Mutating a nanobody against a KTSC domain-containing protein

The target, a KTSC domain-containing protein: MDRTAVRSREIALIGYDENTRVLEVTFRRGGVYRFKNVPADMHHKLIHAESIGTFFSGEIKGRYDYEKIS

The starting binder, a nanobody of 120 residues: QVQLQESGGGLVQPGGSLRLSCAASGFSESVWYMSWVRQAPGEGREWVSSIFASWGSIFYAKSVKGRFTIARDNVKNTLYLLMDSLKSDDTAVYYCAKITKIRGILERSWGQGTQVTVSS

Structure prediction before any mutation:
């Protein structure tokens, strides 16, 4: 999975795999989370949002099953 | 100076068509996506469509799939959005966006926007 650094107060890295529909988020305060069954258009919405952190908190957090991997 | 300059907006009736253009300078191999986003009055910014710079993979938001077509002219460095079957819900300011990945860092820039109004 390829990961991209982003300009956000909360989020350090974002990765997405369209084939598995897994969104990976690395937080600046620590922790890496994989969100399951995230549609590709949700990933596009996230990277095009005015605030990546706000969009994540409002539209992704709590809406998809996830696994903490570190 | 590097600018994204949108044009082609206007007033159309429902069911009508428009073609938006985005003149872009300073294209480089680091450009990841060229995109259209829109913002209706009183609403947040909404992603519309993207084209991946390297292989030309194309993505559409569900609300526009089948009605809008994104295209890029590499010779003119111009991005287009062909809009058909326009609805009142498509009324917004449309922005061209350049998404660049430089050394693993996502950089985003937007143009000034062009107004599209769909009304009877």
């Amino acid at each position: 999975m390829d990961r991209t650094a982003v300009r956000s107060r909360e989020i350090a890295l974002i990765g997405y795999d369209e084939n598995t529909r897994v969104l990976e988020v690395t937080f600046r305060r620590g922790g890496v989370y994989r969100f399951k069954n995230v549609p590709a258009d949700m990933h596009h919405k996230l990277i095009h949002a005015e605030s990546i952190g706000t969009f994540f908190s409002g539209e992704i957090k709590g809406r998809y099953d996830y696994e903490k991997i570190s | 100076q590097v600018q994204l300059q949108e044009s082609g907006g206007g007033l159309v009736q429902p069911g009508g068509s428009l073609r938006l253009s985005c003149a872009a300078s300073g294209f480089s191999e680091s450009v990841w996506y060229m995109s259209w986003v829109r913002q209706a009055p009183g609403e947040g910014r909404e992603w519309v469509s993207s084209i991946f710079a390297s292989w030309g993979s194309i993505f559409y938001a569900k609300s526009v799939k089948g009605r809008f077509t994104i295209a890029r002219d590499n010779v003119k460095n111009t991005l287009y959005l062909l809009m058909d079957s326009l609805k009142s819900d498509d009324t917004a300011v449309y922005y061209c966006a350049k998404i660049t990945k430089i050394r693993g860092i996502l950089e985003r820039s937007w143009g000034q926007g062009t107004q599209v109004t769909v009304s009877s």

The site combines a helical patch of the target, including H44, I47 and H48, with a loop near its N terminus. The binder's S35, V37, W47, S50 and I99 surround target H48, while its Y33 lies against target H44 and I47. The binder's CDR3 loop runs along the N-terminal loop, pairing backbones with target A5 and forming salt bridges with target D2 and R7.

Residues are numbered sequentially along each chain, with no antibody scheme. All structures and binding outcomes here are computational estimates, and none has been measured. Each round mutates the running best and is compared with it.

Q: What does I99L, in the binder's CDR3, do to affinity for the target?

A: Predicted affinity increases greatly. Isoleucine rests against target H48 alone, whereas leucine reaches both I47 and H48. The two are equally large and hydrophobic, but leucine branches one carbon farther from the backbone, a shape that probably fits this helix better. I99L enters the running best.

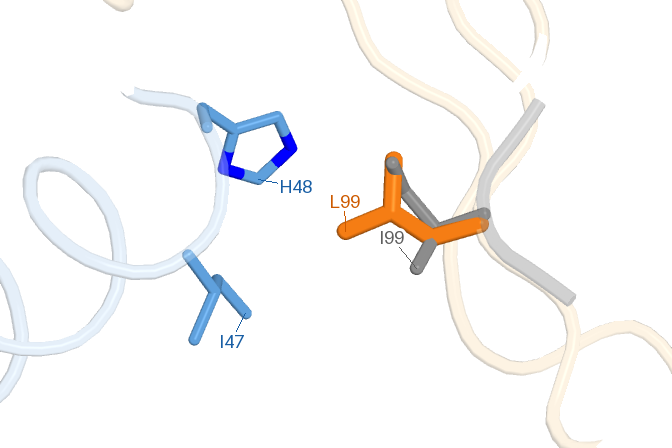
I99L beside target I47 and H48, with the old side chain in gray, the new one in orange and target residues in blue. Here and below, any dashes link polar atoms that lie close in one sampled model; the text goes by what most predictions agree on, which may be fewer bonds.

Q: Is F59N, in CDR2, a gain-of-affinity mutation?

A: No, predicted affinity is about unchanged. Phenylalanine lies against target H44, and asparagine keeps that contact while adding a hydrogen bond to it. Elsewhere, binder R45 comes against target E50. The new contacts may offset the loss of the ring, but the mutation is not kept.

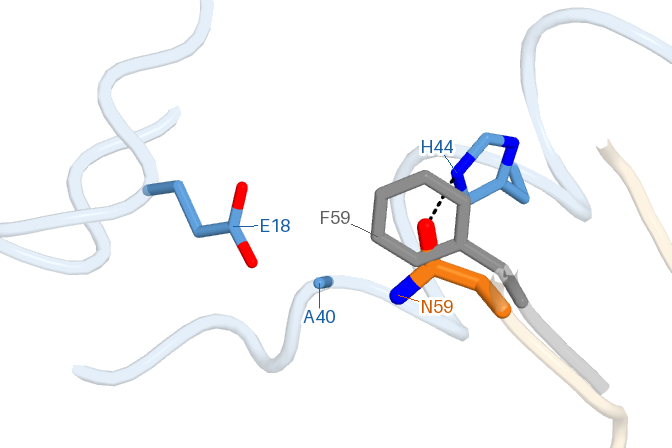
F59N with target E18, A40 and H44.

Q: Is the E29S variant, altered in CDR1, likely to gain or lose affinity?

A: Likely neither; computed affinity holds. Neither glutamate nor serine makes lasting contact with the target, so removing this negative charge seems to matter little. The running best keeps E29.

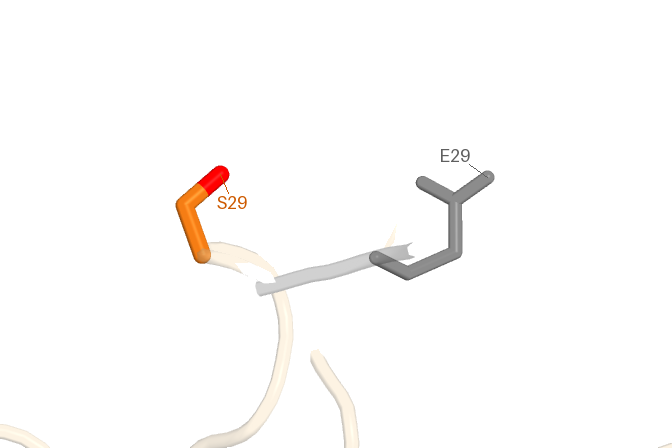
E29S, with the old binder overlaid on the new pose and no target residue near enough to draw.

Q: Is the E29A variant predicted to bind the target more strongly?

A: No, it appears comparable in the prediction. Alanine also stays clear of the target. Charged, small polar and small nonpolar side chains fare alike here, as expected for a position outside the interface, and the mutation is left behind.

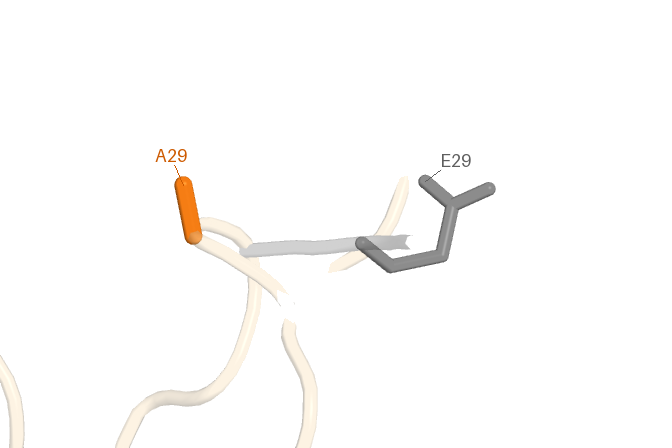
E29A, with the old binder superposed on the new pose and no target residue in range.

Q: Which word fits the F59P variant's binding, stronger or weaker?

A: Weaker, by prediction. Proline still touches target H44, as phenylalanine does, so the contacts do not explain the drop. Proline restricts the backbone and lacks an amide hydrogen, which might disturb this strand of the binder in a way asparagine does not. F59 stays.

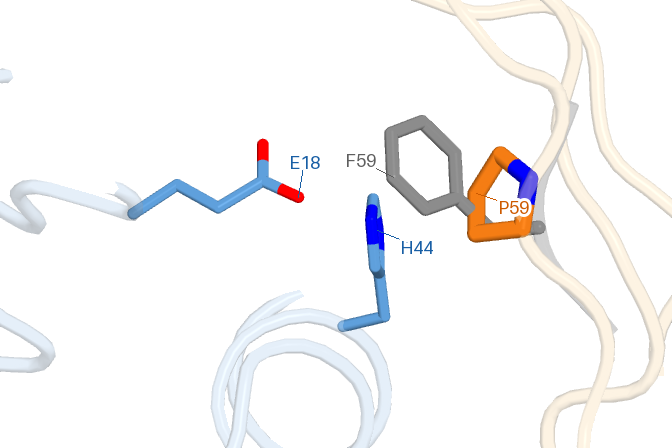
F59P with target E18 and H44.

Q: How does S50T, in CDR2, affect affinity?

A: Predicted affinity decreases sharply. Serine hydrogen-bonds to target H48; threonine loses that bond and leans on target H44. Binder W32 also loses its contact with target I47, while binder L106 gains one, and binder R108 adds a hydrogen bond to the backbone of target E50. Threonine still has a hydroxyl, so a plausible reading is that its extra methyl crowds the space beside the two histidines and shifts the fit. The running best retains S50.

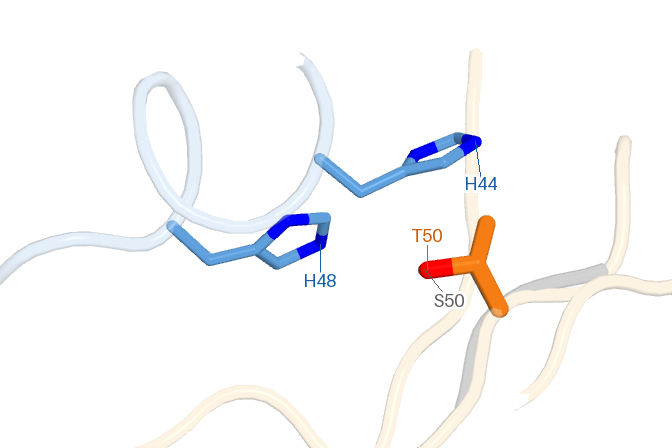
S50T with target H44 and H48.

Q: Does Y33Q, in CDR1, count as a gain-of-affinity mutation?

A: No, it reduces predicted affinity. The tyrosine ring sits against target H44 and I47, whereas glutamine only grazes I47 and H48. A flexible polar chain probably cannot replace a broad aromatic face on this surface, even though binder E107 gains packing against target R7. The mutation is dropped.

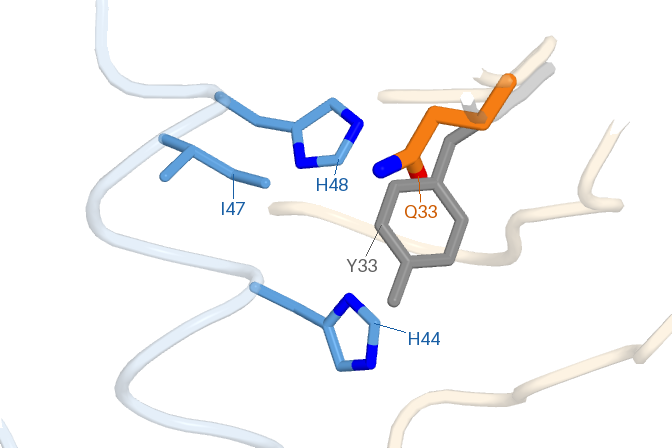
Y33Q with target H44, I47 and H48.

Q: Should we expect F52R, in CDR2, to gain or lose affinity?

A: It is predicted to gain affinity. Neither side chain holds a steady contact with the target in this round, and the differences appear elsewhere: binder R45 meets target E50, binder S50 hydrogen-bonds to target H44, and binder F59 rests on target E18. The added positive charge may suit the acidic E18 from a distance, though that is an inference. F52R joins I99L in the running best.

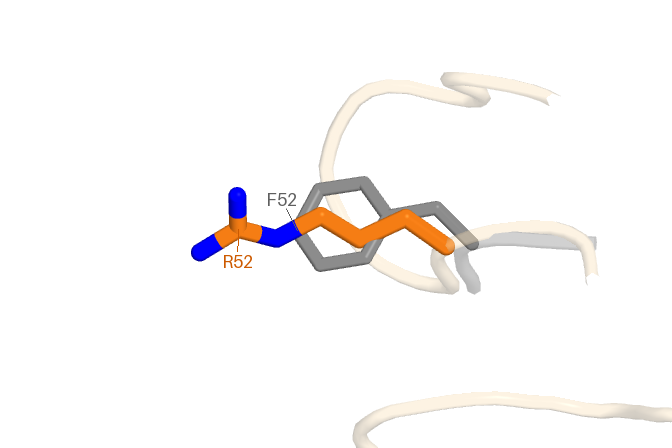
F52R, with no target residue close enough to show.

Q: Is the Y33I+F59A variant predicted to bind more strongly?

A: No, its modelled binding is weaker. Isoleucine at 33 merely brushes target H44, I47 and H48, where tyrosine packs against the first two. Phenylalanine at 59 now touches target E18, A40 and H44, and alanine keeps only H44. The hydrogen bond from binder S50 to target H44 goes too. Two rings are removed together, so we cannot assign the loss to either, and neither mutation is kept.

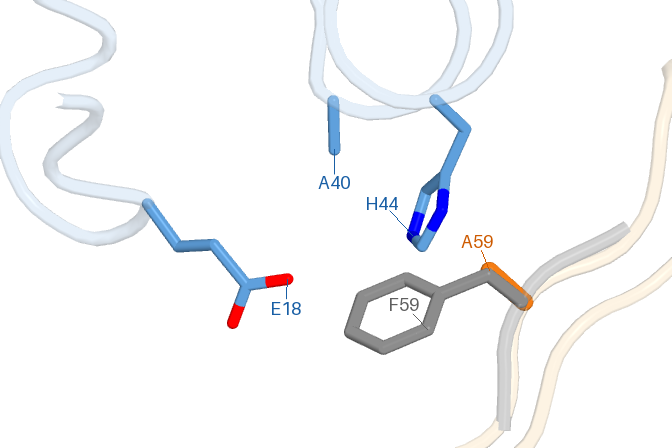
F59A with target E18, A40 and H44.

Q: Stronger or weaker: how does the W32Y variant, altered in CDR1, bind?

A: Weaker, according to the prediction. Tryptophan lies against target H43 and I47, while tyrosine gives up both and makes only glancing contact with target D2 and T4. Being aromatic is apparently not enough; the larger double ring may be needed to cover this edge of the helix. W32 remains.

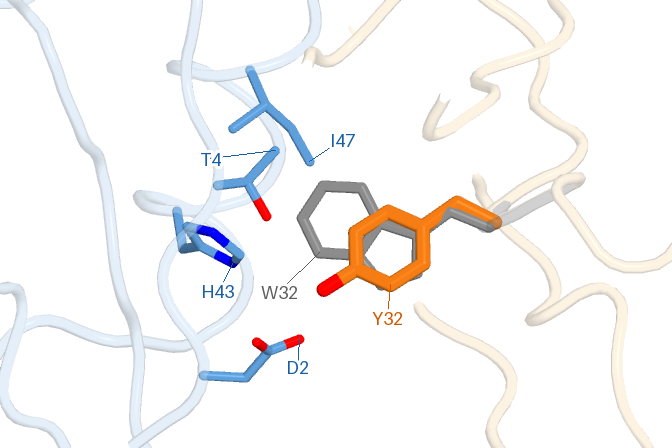
W32Y with target D2, T4, H43 and I47.

Q: What effect does E29S have now that the running best carries R52?

A: There is no discernible effect on predicted affinity. Position 29 again has no stable contact with the target, before or after mutation. The change in CDR2 has apparently given it no new role, and glutamate stays.

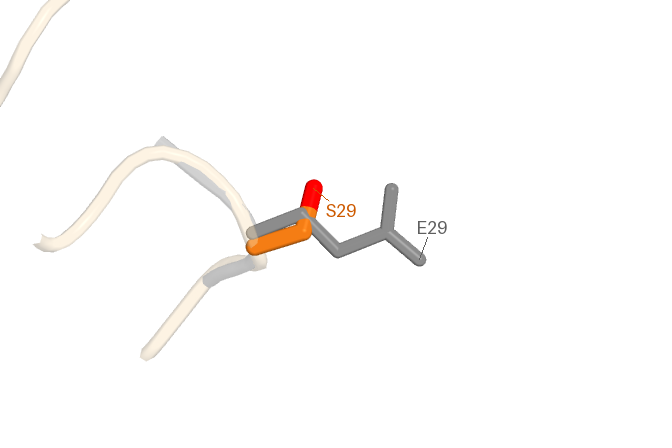
E29S, with no target residue within drawing distance.

Q: Is W55D+T100S, spanning CDR2 and CDR3, a gain-of-affinity pair?

A: Yes, predicted affinity improves. Neither position steadily touches the target in either form, and the binder even loses the S50 hydrogen bond to target H44 and the F59 contact with target E18. The contacts therefore do not explain the gain. Replacing a bulky hydrophobic residue or a branched one might let a loop settle differently, but neither mutation is tested alone. Both are carried forward.

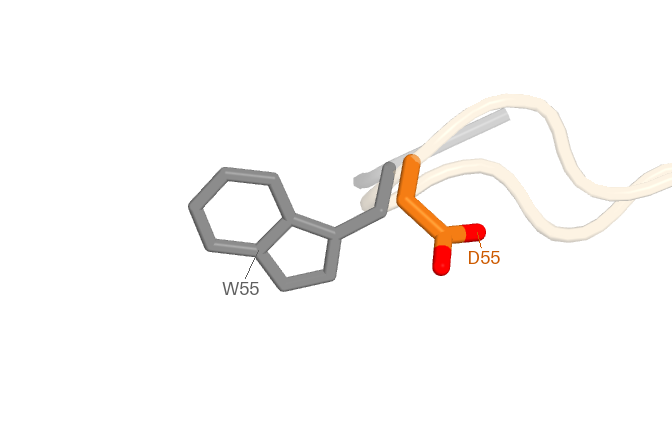
W55D, with no target residue near enough to appear.

Q: Is L99N+I105M, both in CDR3, likely to gain or lose affinity?

A: It is expected to lose affinity. Asparagine trades leucine's packing against target I47 and H48 for a hydrogen bond to H48, and binder W110 loses its contact with that histidine. At 105, isoleucine only skims target T4, A5 and R7, while methionine settles against A5, V6 and R7. Lost hydrophobic packing at 99 may outweigh the added contact, which would fit the response to I99L, but the pair does not separate the two effects. The running best is unchanged.

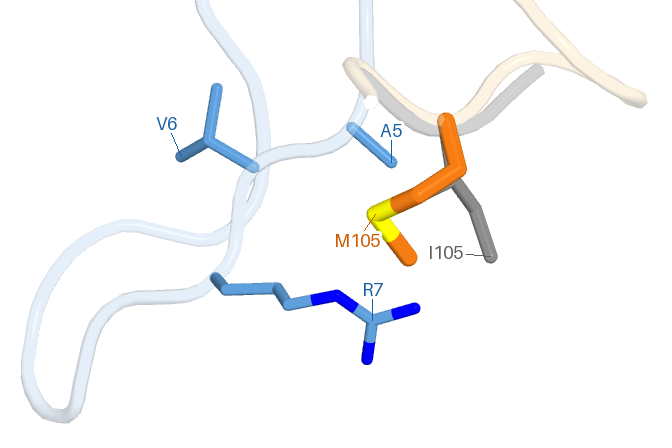
I105M with target A5, V6 and R7.

Q: Does the prediction have the S57A variant, altered in CDR2, binding more strongly?

A: No, computed binding is comparable. Neither serine nor alanine engages the target consistently, so the hydroxyl seems to contribute little to the interface. S57 is retained.

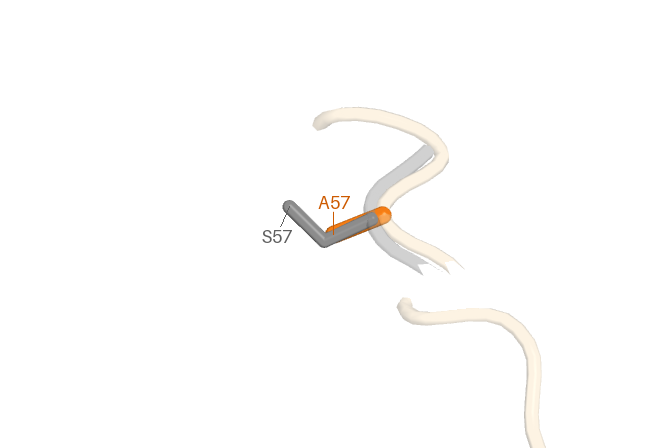
S57A, with no target residue close enough to draw.

Q: For the R52N variant's binding, is the word stronger or weaker?

A: Neither; predicted binding is about equal. In the present running best, R52 forms a salt bridge with target E18. Asparagine has no steady target contact, but binder S50 regains its hydrogen bond to target H44. Either that bond compensates or the bridge is worth little, and the earlier gain from F52R may owe as much to removing phenylalanine as to adding charge. R52 stays.

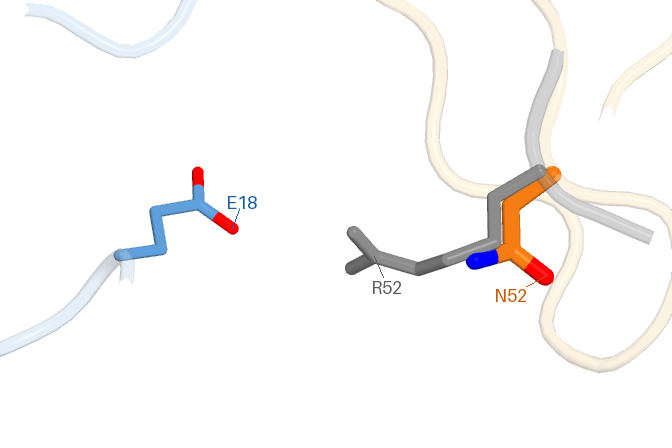
R52N with target E18.

Q: What happens to affinity with Y33A?

A: Predicted affinity decreases. Alanine loses tyrosine's contacts with target H44 and I47, and the neighboring binder W32 comes away from target H43. A new backbone hydrogen bond between binder K62 and target D41, and packing of binder E107 against target R7, do not make up the difference. Like Y33Q, this suggests that the ring matters, and the mutation is set aside.

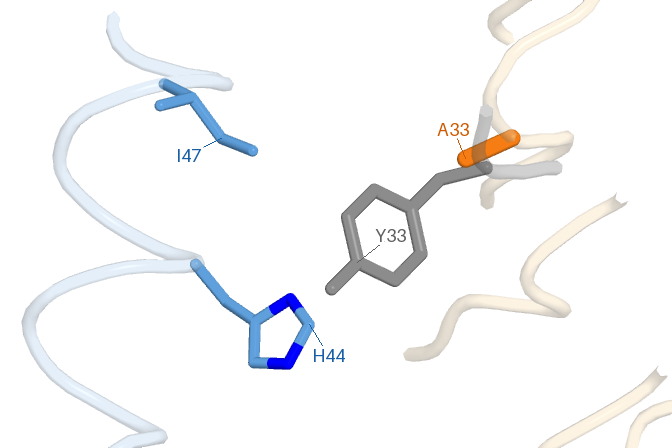
Y33A with target H44 and I47.

The best design overall is F52R+W55D+I99L+T100S: QVQLQESGGGLVQPGGSLRLSCAASGFSESVWYMSWVRQAPGEGREWVSSIRASDGSIFYAKSVKGRFTIARDNVKNTLYLLMDSLKSDDTAVYYCAKLSKIRGILERSWGQGTQVTVSS

It is predicted to bind far better than the starting nanobody, and its interface is modelled with confidence.

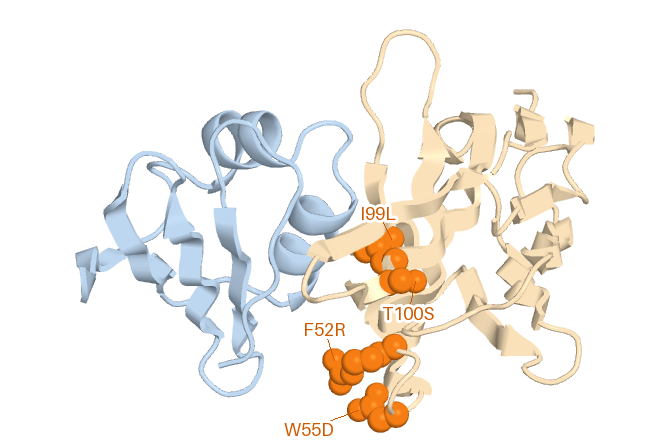
The final complex, with the target in pale blue, the binder in pale orange and side chains that differ from the start as orange spheres.

So what does this target want from a binder? The predictions favor close hydrophobic and aromatic packing on its helix. Target H48 is enclosed by binder V37, W47, L99 and W110, with a hydrogen bond from S35, and leucine at 99 is much preferred to isoleucine. Binder W32 and Y33 lay large rings over target H43, H44 and I47, while position 50 favors the small serine over threonine.

Along the target's N-terminal loop, binder G104 and L106 pair backbones with A5, and binder K101 and E107 offer opposite charges to D2 and R7. Binder R108 hydrogen-bonds to the target backbone at I47 and A49. These residues are never mutated, so their importance is inferred from the structure alone. There is more freedom elsewhere on the binder: 52 does well with polar arginine or asparagine, 59 accepts phenylalanine or asparagine, and 29 and 57 are indifferent to the changes tried. D55 and S100 are favored as a pair, for reasons that remain unclear.

The predictions argue against shrinking the rings at binder positions 32 and 33, adding a branch at 50, placing proline at 59 and, less certainly, exchanging the hydrophobic packing at 99 for a polar contact.